# Minibinder variants against the Agrococcus PTS sugar transporter subunit IIA

Target, PTS sugar transporter subunit IIA from Agrococcus (possibly one domain): MTEAREGMTEESLVALNRDLPNKDAVLELLAQMFTDAGRAADSERILVGLRAREEEVSTAMGFGFAIPHTKSAAASRASVAYLELNQAIRWSDEQVGQVLSIIVPEDGADAHLNILAKLARKLIDEDFRDRLSSAETSAEVVELLDT

Starting binder, 79 residues: MKLSEKEKKELEKEIKEFAASAAMAIKEGSFEYALKEAKEKSPEVEEILKKFIKEHKPIHKNPQKSALKLIEILMKKFQ

The site combined a helical face of the target (L113, N114, L116, A117, A120, R121, I124) with a loop spanning V57 to F63, flanked by R53 and H69. The binder's first two helices met the helical face, while the start of its fourth helix met the loop.

All structures were computed, and every gain, loss or tie in binding was a prediction rather than a measurement. Each variant was built on and compared with the template, the best design up to that point.

## 1. P63→R

Binder P63, at the start of helix 4, rested against target M61. The predicted verdict on P63→R was strongly destabilizing for binding.

No reliable bound structure emerged. A charged side chain was probably a poor partner for the nonpolar surface around that methionine.

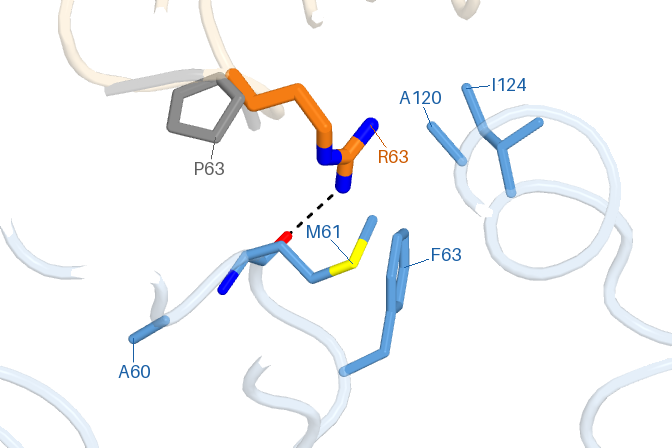
P63→R near target M61, F63 and I124, with the old side chain in gray, the new one in orange and target residues in blue. Each close-up shows one of several predicted models, with close polar atoms joined by dashes; a bond that most other predictions lack is treated as absent in the text.

## 2. M24→I

Binder M24, in helix 1, touched target M61, L116 and A120. M24→I likely made the design a tighter binder by prediction, and it became the template.

Isoleucine kept L116 and A120 and exchanged M61 for target I67, while binder K61 lost touch with target V57. A compact, less flexible hydrophobic side chain may have fitted this patch more neatly.

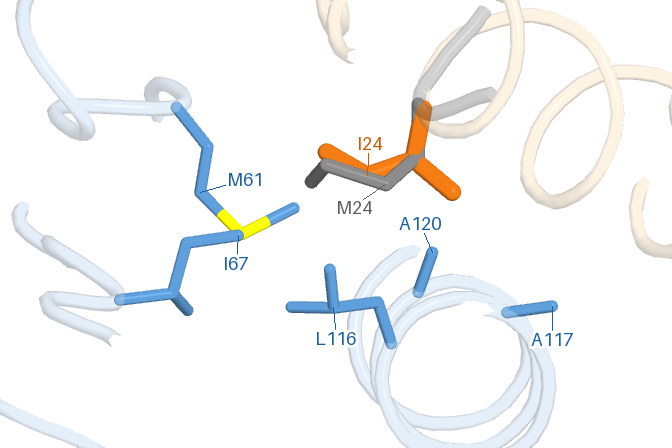
M24→I among target M61, I67, L116 and A120.

## 3. I24→F

Binder I24 sat against target I67, L116 and A120. Predicted binding with I24→F worsened sharply.

The complex could not be modelled with confidence. Phenylalanine was also hydrophobic, so its broad, rigid ring was the likely problem.

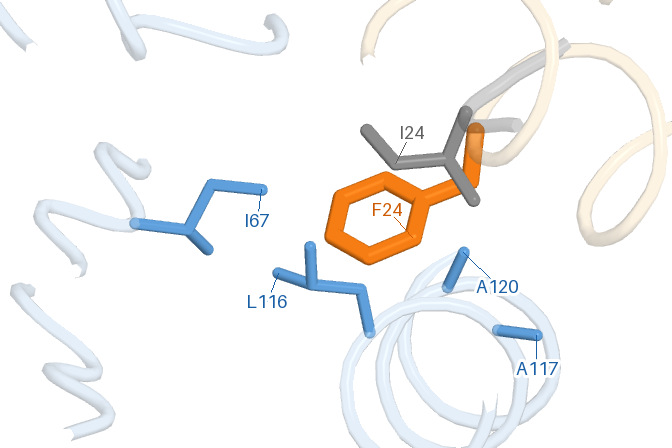
I24→F laid onto the template's pose, with target I67, L116 and A120.

## 4. E28→D

Binder E28, in helix 1, formed a salt bridge with target R53, hydrogen-bonded to H69 and leaned on L113 and L116. Carrying E28→D, the modelled complex appeared far less stable than the template's.

The binder's placement became uncertain. Aspartate kept the charge but was one methylene shorter, probably too short to serve the polar partners and both leucines at once.

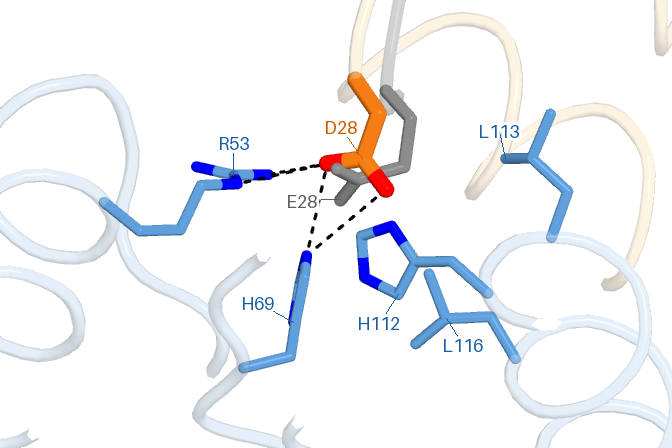
E28→D with target R53, H69, L113 and L116.

## 5. E17→D

Binder E17, in helix 1, lay along target R121. Relative to the template, E17→D was predicted to strongly disfavor complex formation.

No dependable binding mode was found. The shorter side chain may have covered less of the arginine, and aspartate is also less favorable in helices.

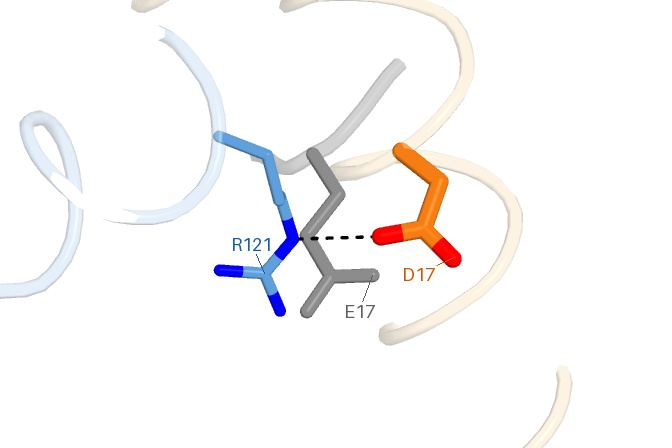
E17→D beside target R121.

## 6. A20→Y and Y33→F

Binder A20, in helix 1, faced target A120 and I124. Binder Y33, in helix 2, touched target L113 and hydrogen-bonded to N114. Together, A20→Y and Y33→F were computed to be strongly destabilizing for binding.

The arrangement of the two chains was left unresolved. Tyrosine may have crowded the space alanine had occupied, but this variant could not separate that from the loss of the hydroxyl at 33.

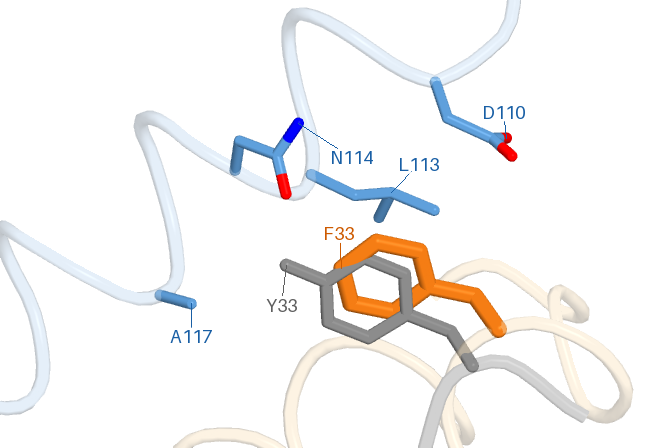
Y33→F with target D110, L113, N114 and A117.

## 7. S21→T

Binder S21, in helix 1, touched and hydrogen-bonded to target R121. S21→T was predicted to make a much looser binder.

There was no trustworthy model of the complex. Threonine retained a hydroxyl, but its extra methyl may have crowded the interface or turned that hydroxyl away from the arginine.

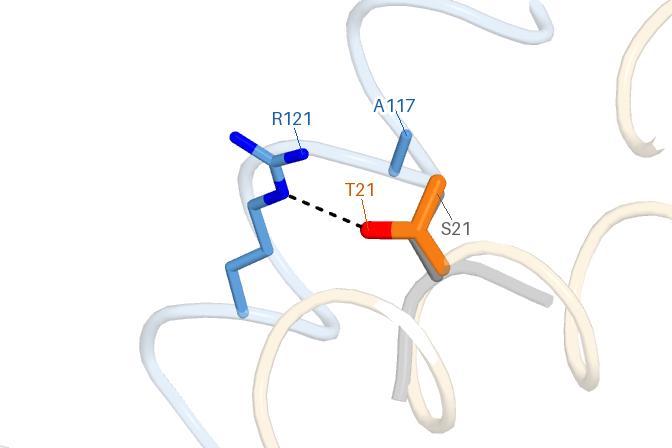
S21→T near target A117 and R121.

## 8. H60→A and Q64→K

Binder H60, in a loop, had no consistent target contact. Binder Q64, in helix 4, touched target G62 and F63 and hydrogen-bonded to the F63 backbone. Computed binding with H60→A and Q64→K worsened greatly.

The binder found no well-defined position. Histidine might have supported the binder's own loop, or the glutamine's hydrogen bond might have mattered in this template; neither substitution was tested alone.

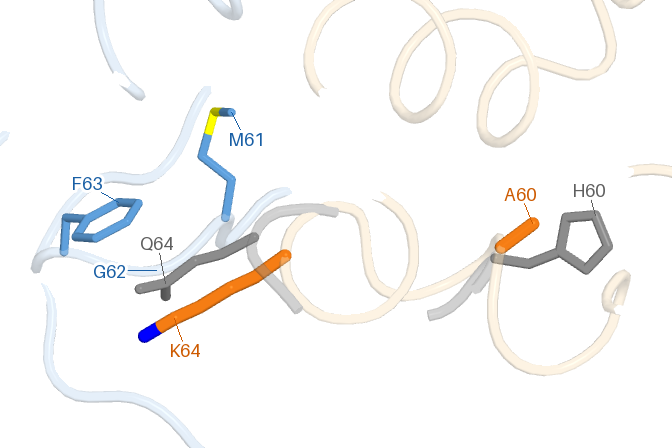
Q64→K and H60→A, with target M61, G62 and F63.

## 9. L68→E

Binder L68, in helix 4, made no lasting contact with the target. Carrying L68→E, the modelled complex appeared far more stable, and this variant became the template.

Glutamate did not engage the target either, but binder Q64 gained a backbone-to-backbone hydrogen bond with target M61. The benefit was presumably indirect, perhaps a better seating of helix 4, and the contacts did not fully explain its size.

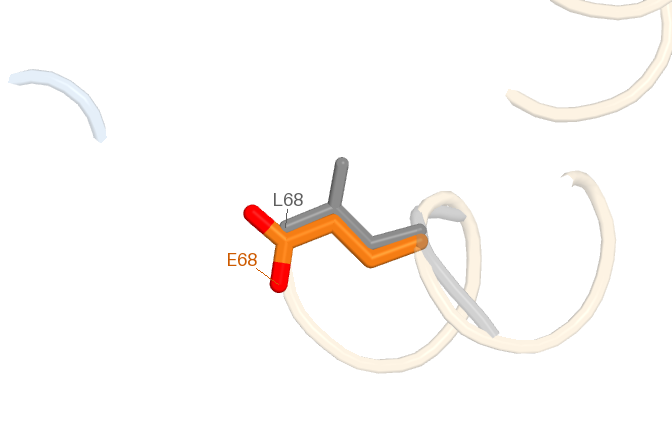
L68→E, with no target residue close enough to be drawn.

## 10. E28→R and Y33→F

Binder E28 paired with target R53 and H69 and touched L113 and L116. Binder Y33 lay across target D110, L113, N114 and A117, hydrogen-bonding to N114. Relative to the template, E28→R with Y33→F seemed in the prediction to heavily disfavor complex formation.

No convincing complex was obtained. An arginine facing R53 would have replaced attraction with repulsion, a plausible cause, although the two substitutions were not separated here.

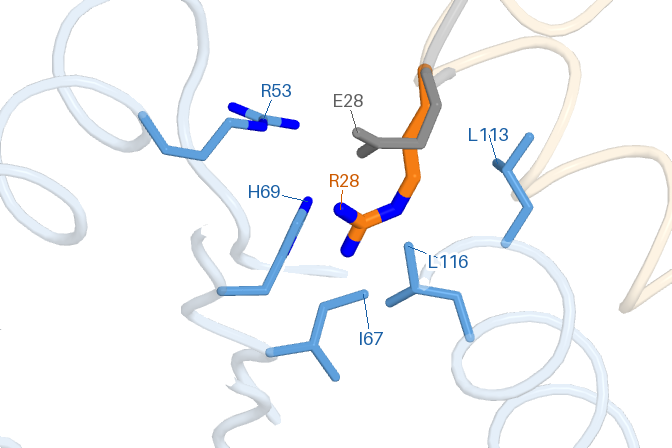
E28→R laid onto the template's pose, with target R53, H69, L113 and L116.

## 11. E37→K

Binder E37, in helix 2, formed a salt bridge with target R121. The computed verdict on E37→K was severely destabilizing for binding.

The bound position could not be established. Reversing the charge probably both broke the salt bridge and repelled the arginine.

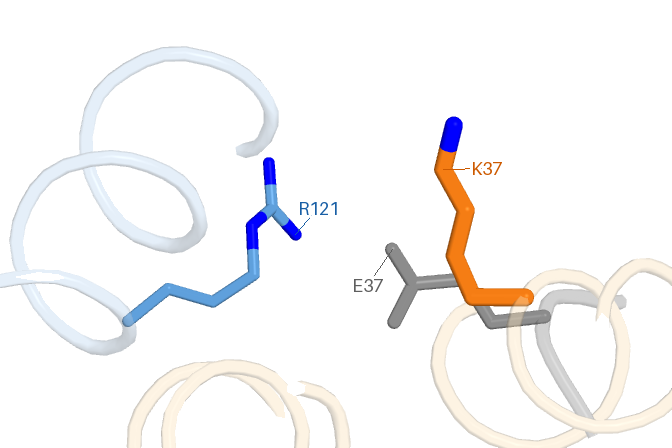
E37→K laid onto the template's pose, beside target R121.

## 12. K16→L

Binder K16, in helix 1, rested on target I124. K16→L was expected to make a much looser binder than the template.

The model gave no reliable placement. Although leucine might seem a natural partner for isoleucine, the position may have needed lysine's reach or its charged tip.

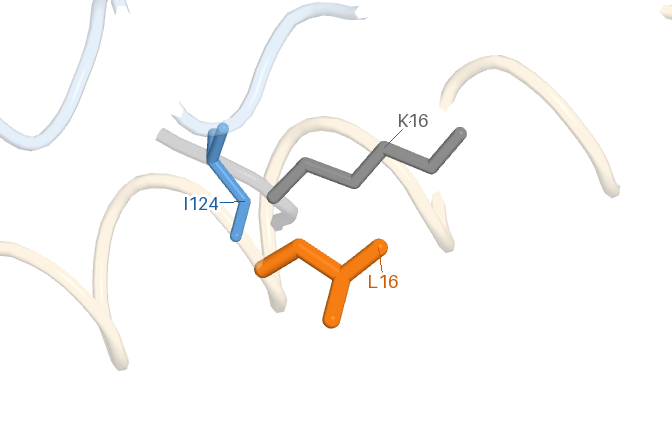
K16→L beside target I124.

## 13. I24→E

Binder I24 occupied the patch formed by target I67, L116 and A120. Predicted binding with I24→E worsened markedly.

No credible bound structure remained. Burying a carboxylate among nonpolar groups would have stripped it of water without supplying a compensating partner.

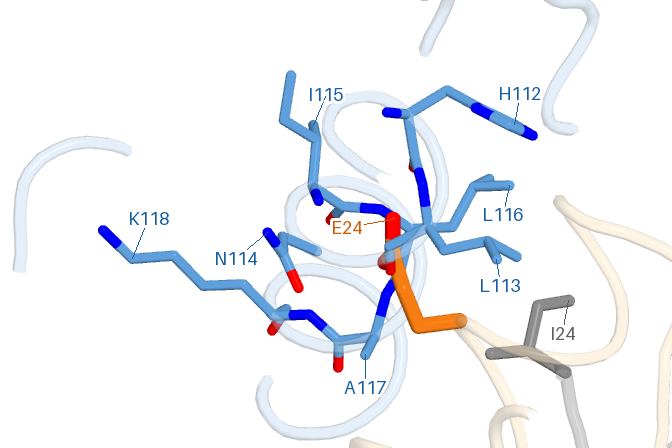
I24→E laid onto the template's pose, with target L113, L116 and A117.

## 14. K16→R

Binder K16 touched only I124 on the target. Carrying K16→R, the modelled complex appeared about as stable as the template's, and lysine was retained.

Arginine kept the contact and added a hydrogen bond to the I124 backbone, with no evident gain. Taken with the leucine variant, this suggested a preference for a long, positively charged side chain.

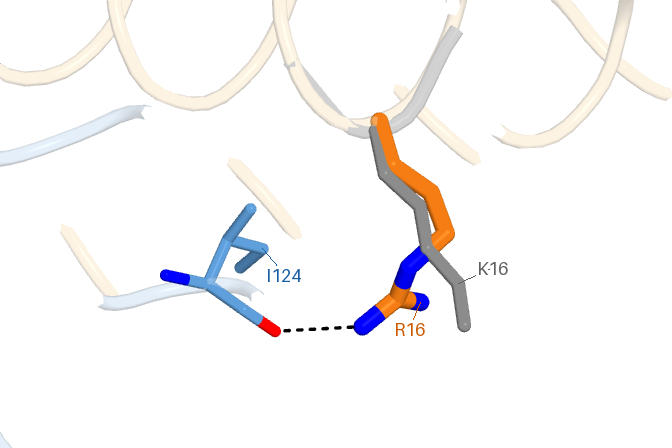
K16→R beside target I124.

## 15. E28→D

Binder E28 still linked target R53, H69, L113 and L116 in the template containing E68. Relative to that template, E28→D was computed to strongly disfavor complex formation.

This time a bound structure was obtained. Aspartate kept R53, H69 and L113 but lost L116. Binder S21 gained target A117, while binder K16 lost target I124 and binder Y33 lost A117. The shorter acid may have preserved its polar bonds by shifting the binder, at a cost to nonpolar contacts.

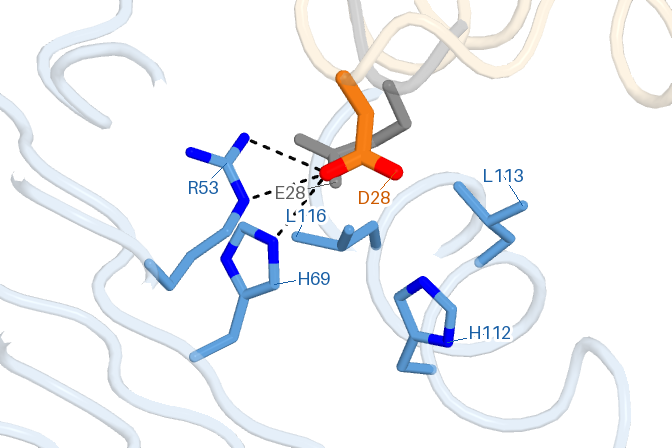
E28→D with target R53, H69, L113 and L116.

## 16. K61→L and Q64→K

Binder K61, in a loop, touched target V57 in this template. Binder Q64 met target G62 and F63 and hydrogen-bonded to the backbones of M61 and F63. The predicted verdict on K61→L with Q64→K was stabilizing for binding, and the pair entered the template.

Binder L61 had no regular target contact, and K64 kept all the glutamine's contacts except the hydrogen bond to F63. Binder N62 now touched target M61 and hydrogen-bonded to E94. Binder E28 gained close contact with target H69, while binder K27 lost its hydrogen bonds to the backbones of target S58 and A60.

A resettled binder loop may have accounted for the gain, but neither substitution could be credited alone. Lysine at 64 was evidently acceptable here, so its showing alongside H60→A probably depended on context.

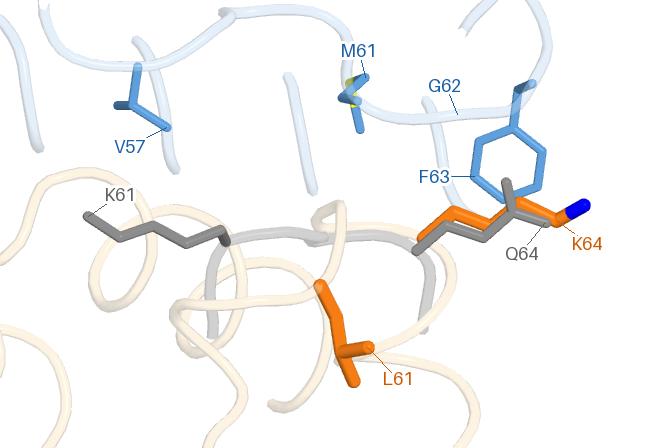
Q64→K and K61→L, with target V57, M61, G62 and F63.

## 17. P63→F

Binder P63 contacted target M61. P63→F was predicted to leave the binder neither tighter nor looser, and proline stayed.

The ring reached target M61, F63, A120 and I124, and the new residue formed a backbone hydrogen bond with M61. Binder K16 lost target I124, perhaps offsetting those gains. Since a large nonpolar residue fitted, arginine's difficulty here was more likely charge than size.

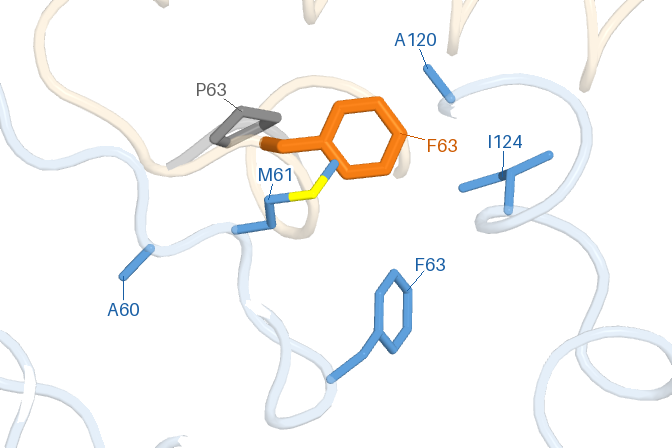
P63→F among target M61, F63, A120 and I124.

## 18. Y33→F

Binder Y33 touched target L113, N114 and A117 and hydrogen-bonded to N114. Predicted binding with Y33→F held, and the template kept tyrosine.

Phenylalanine lost the hydrogen bond but touched the same residues, so the hydroxyl appeared dispensable. This pointed to A20→Y and E28→R as the likelier causes of the earlier paired losses, although those arose on different templates.

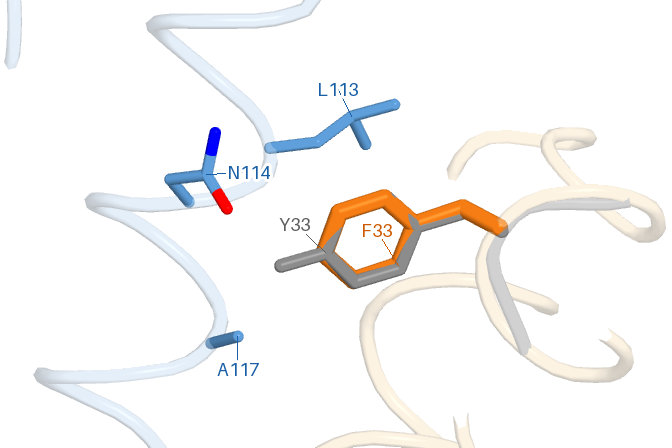
Y33→F with target L113, N114 and A117.

## 19. A20→R and E37→I

Binder A20 lay close against target A120 and I124, and binder E37 was salt-bridged to target R121. Carrying A20→R and E37→I, the modelled complex appeared far less stable than the template's.

No clear binding mode survived. Arginine would have added bulk and positive charge near R121, while isoleucine removed the salt bridge; either could have been responsible.

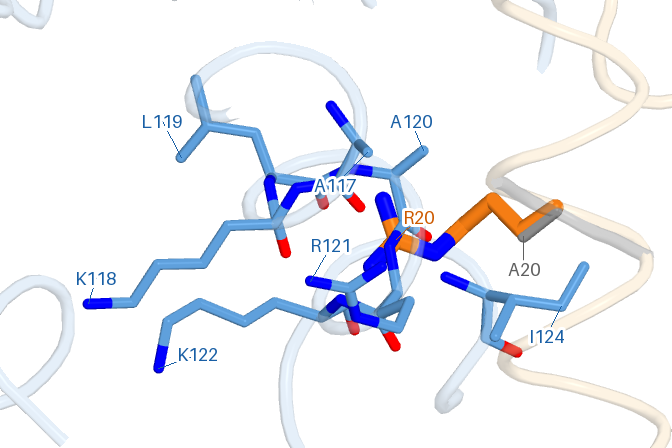
A20→R laid onto the template's pose, with target A120, R121 and I124.

## The best design and what the target favored

The best design was variant 16, carrying M24→I, K61→L, Q64→K and L68→E. It was predicted to bind far better than the starting design, with a confidently modelled interface.

Final binder: MKLSEKEKKELEKEIKEFAASAAIAIKEGSFEYALKEAKEKSPEVEEILKKFIKEHKPIHLNPKKSAEKLIEILMKKFQ

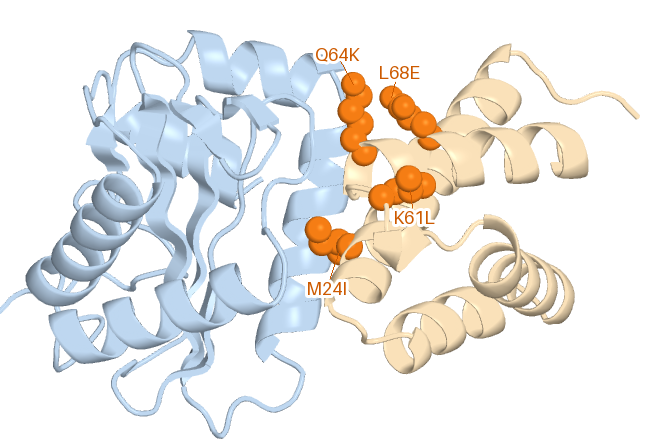
The final complex, with the target in pale blue, the binder in pale orange and side chains that differ from the start as orange spheres.

The predictions favored a closely fitted helix 1. Binder position 24 did best with a compact hydrophobe, isoleucine, against target I67, L116 and A120, and rejected phenylalanine and glutamate. Position 28 needed glutamate's length, and probably its charge, to span target R53, H69 and the neighboring leucines. Target R121 was best served by binder E17, S21 and E37. Beside target I124, position 16 accepted lysine or arginine but not leucine, and position 20 seemed best kept small, though it was only changed in pairs.

There was more latitude elsewhere. Binder position 33 took tyrosine or phenylalanine over target L113 and A117, and position 63 took proline or phenylalanine at target M61. Glutamate at 68 and the L61/K64 pair were favored, possibly through how they presented the binder to the target's loop.

The changes the predictions disfavored were shortening the acids at 17 or 28, enlarging the serine at 21, placing charge in the nonpolar patches at 24 or 63, and setting positive residues opposite target R121 or, probably, R53.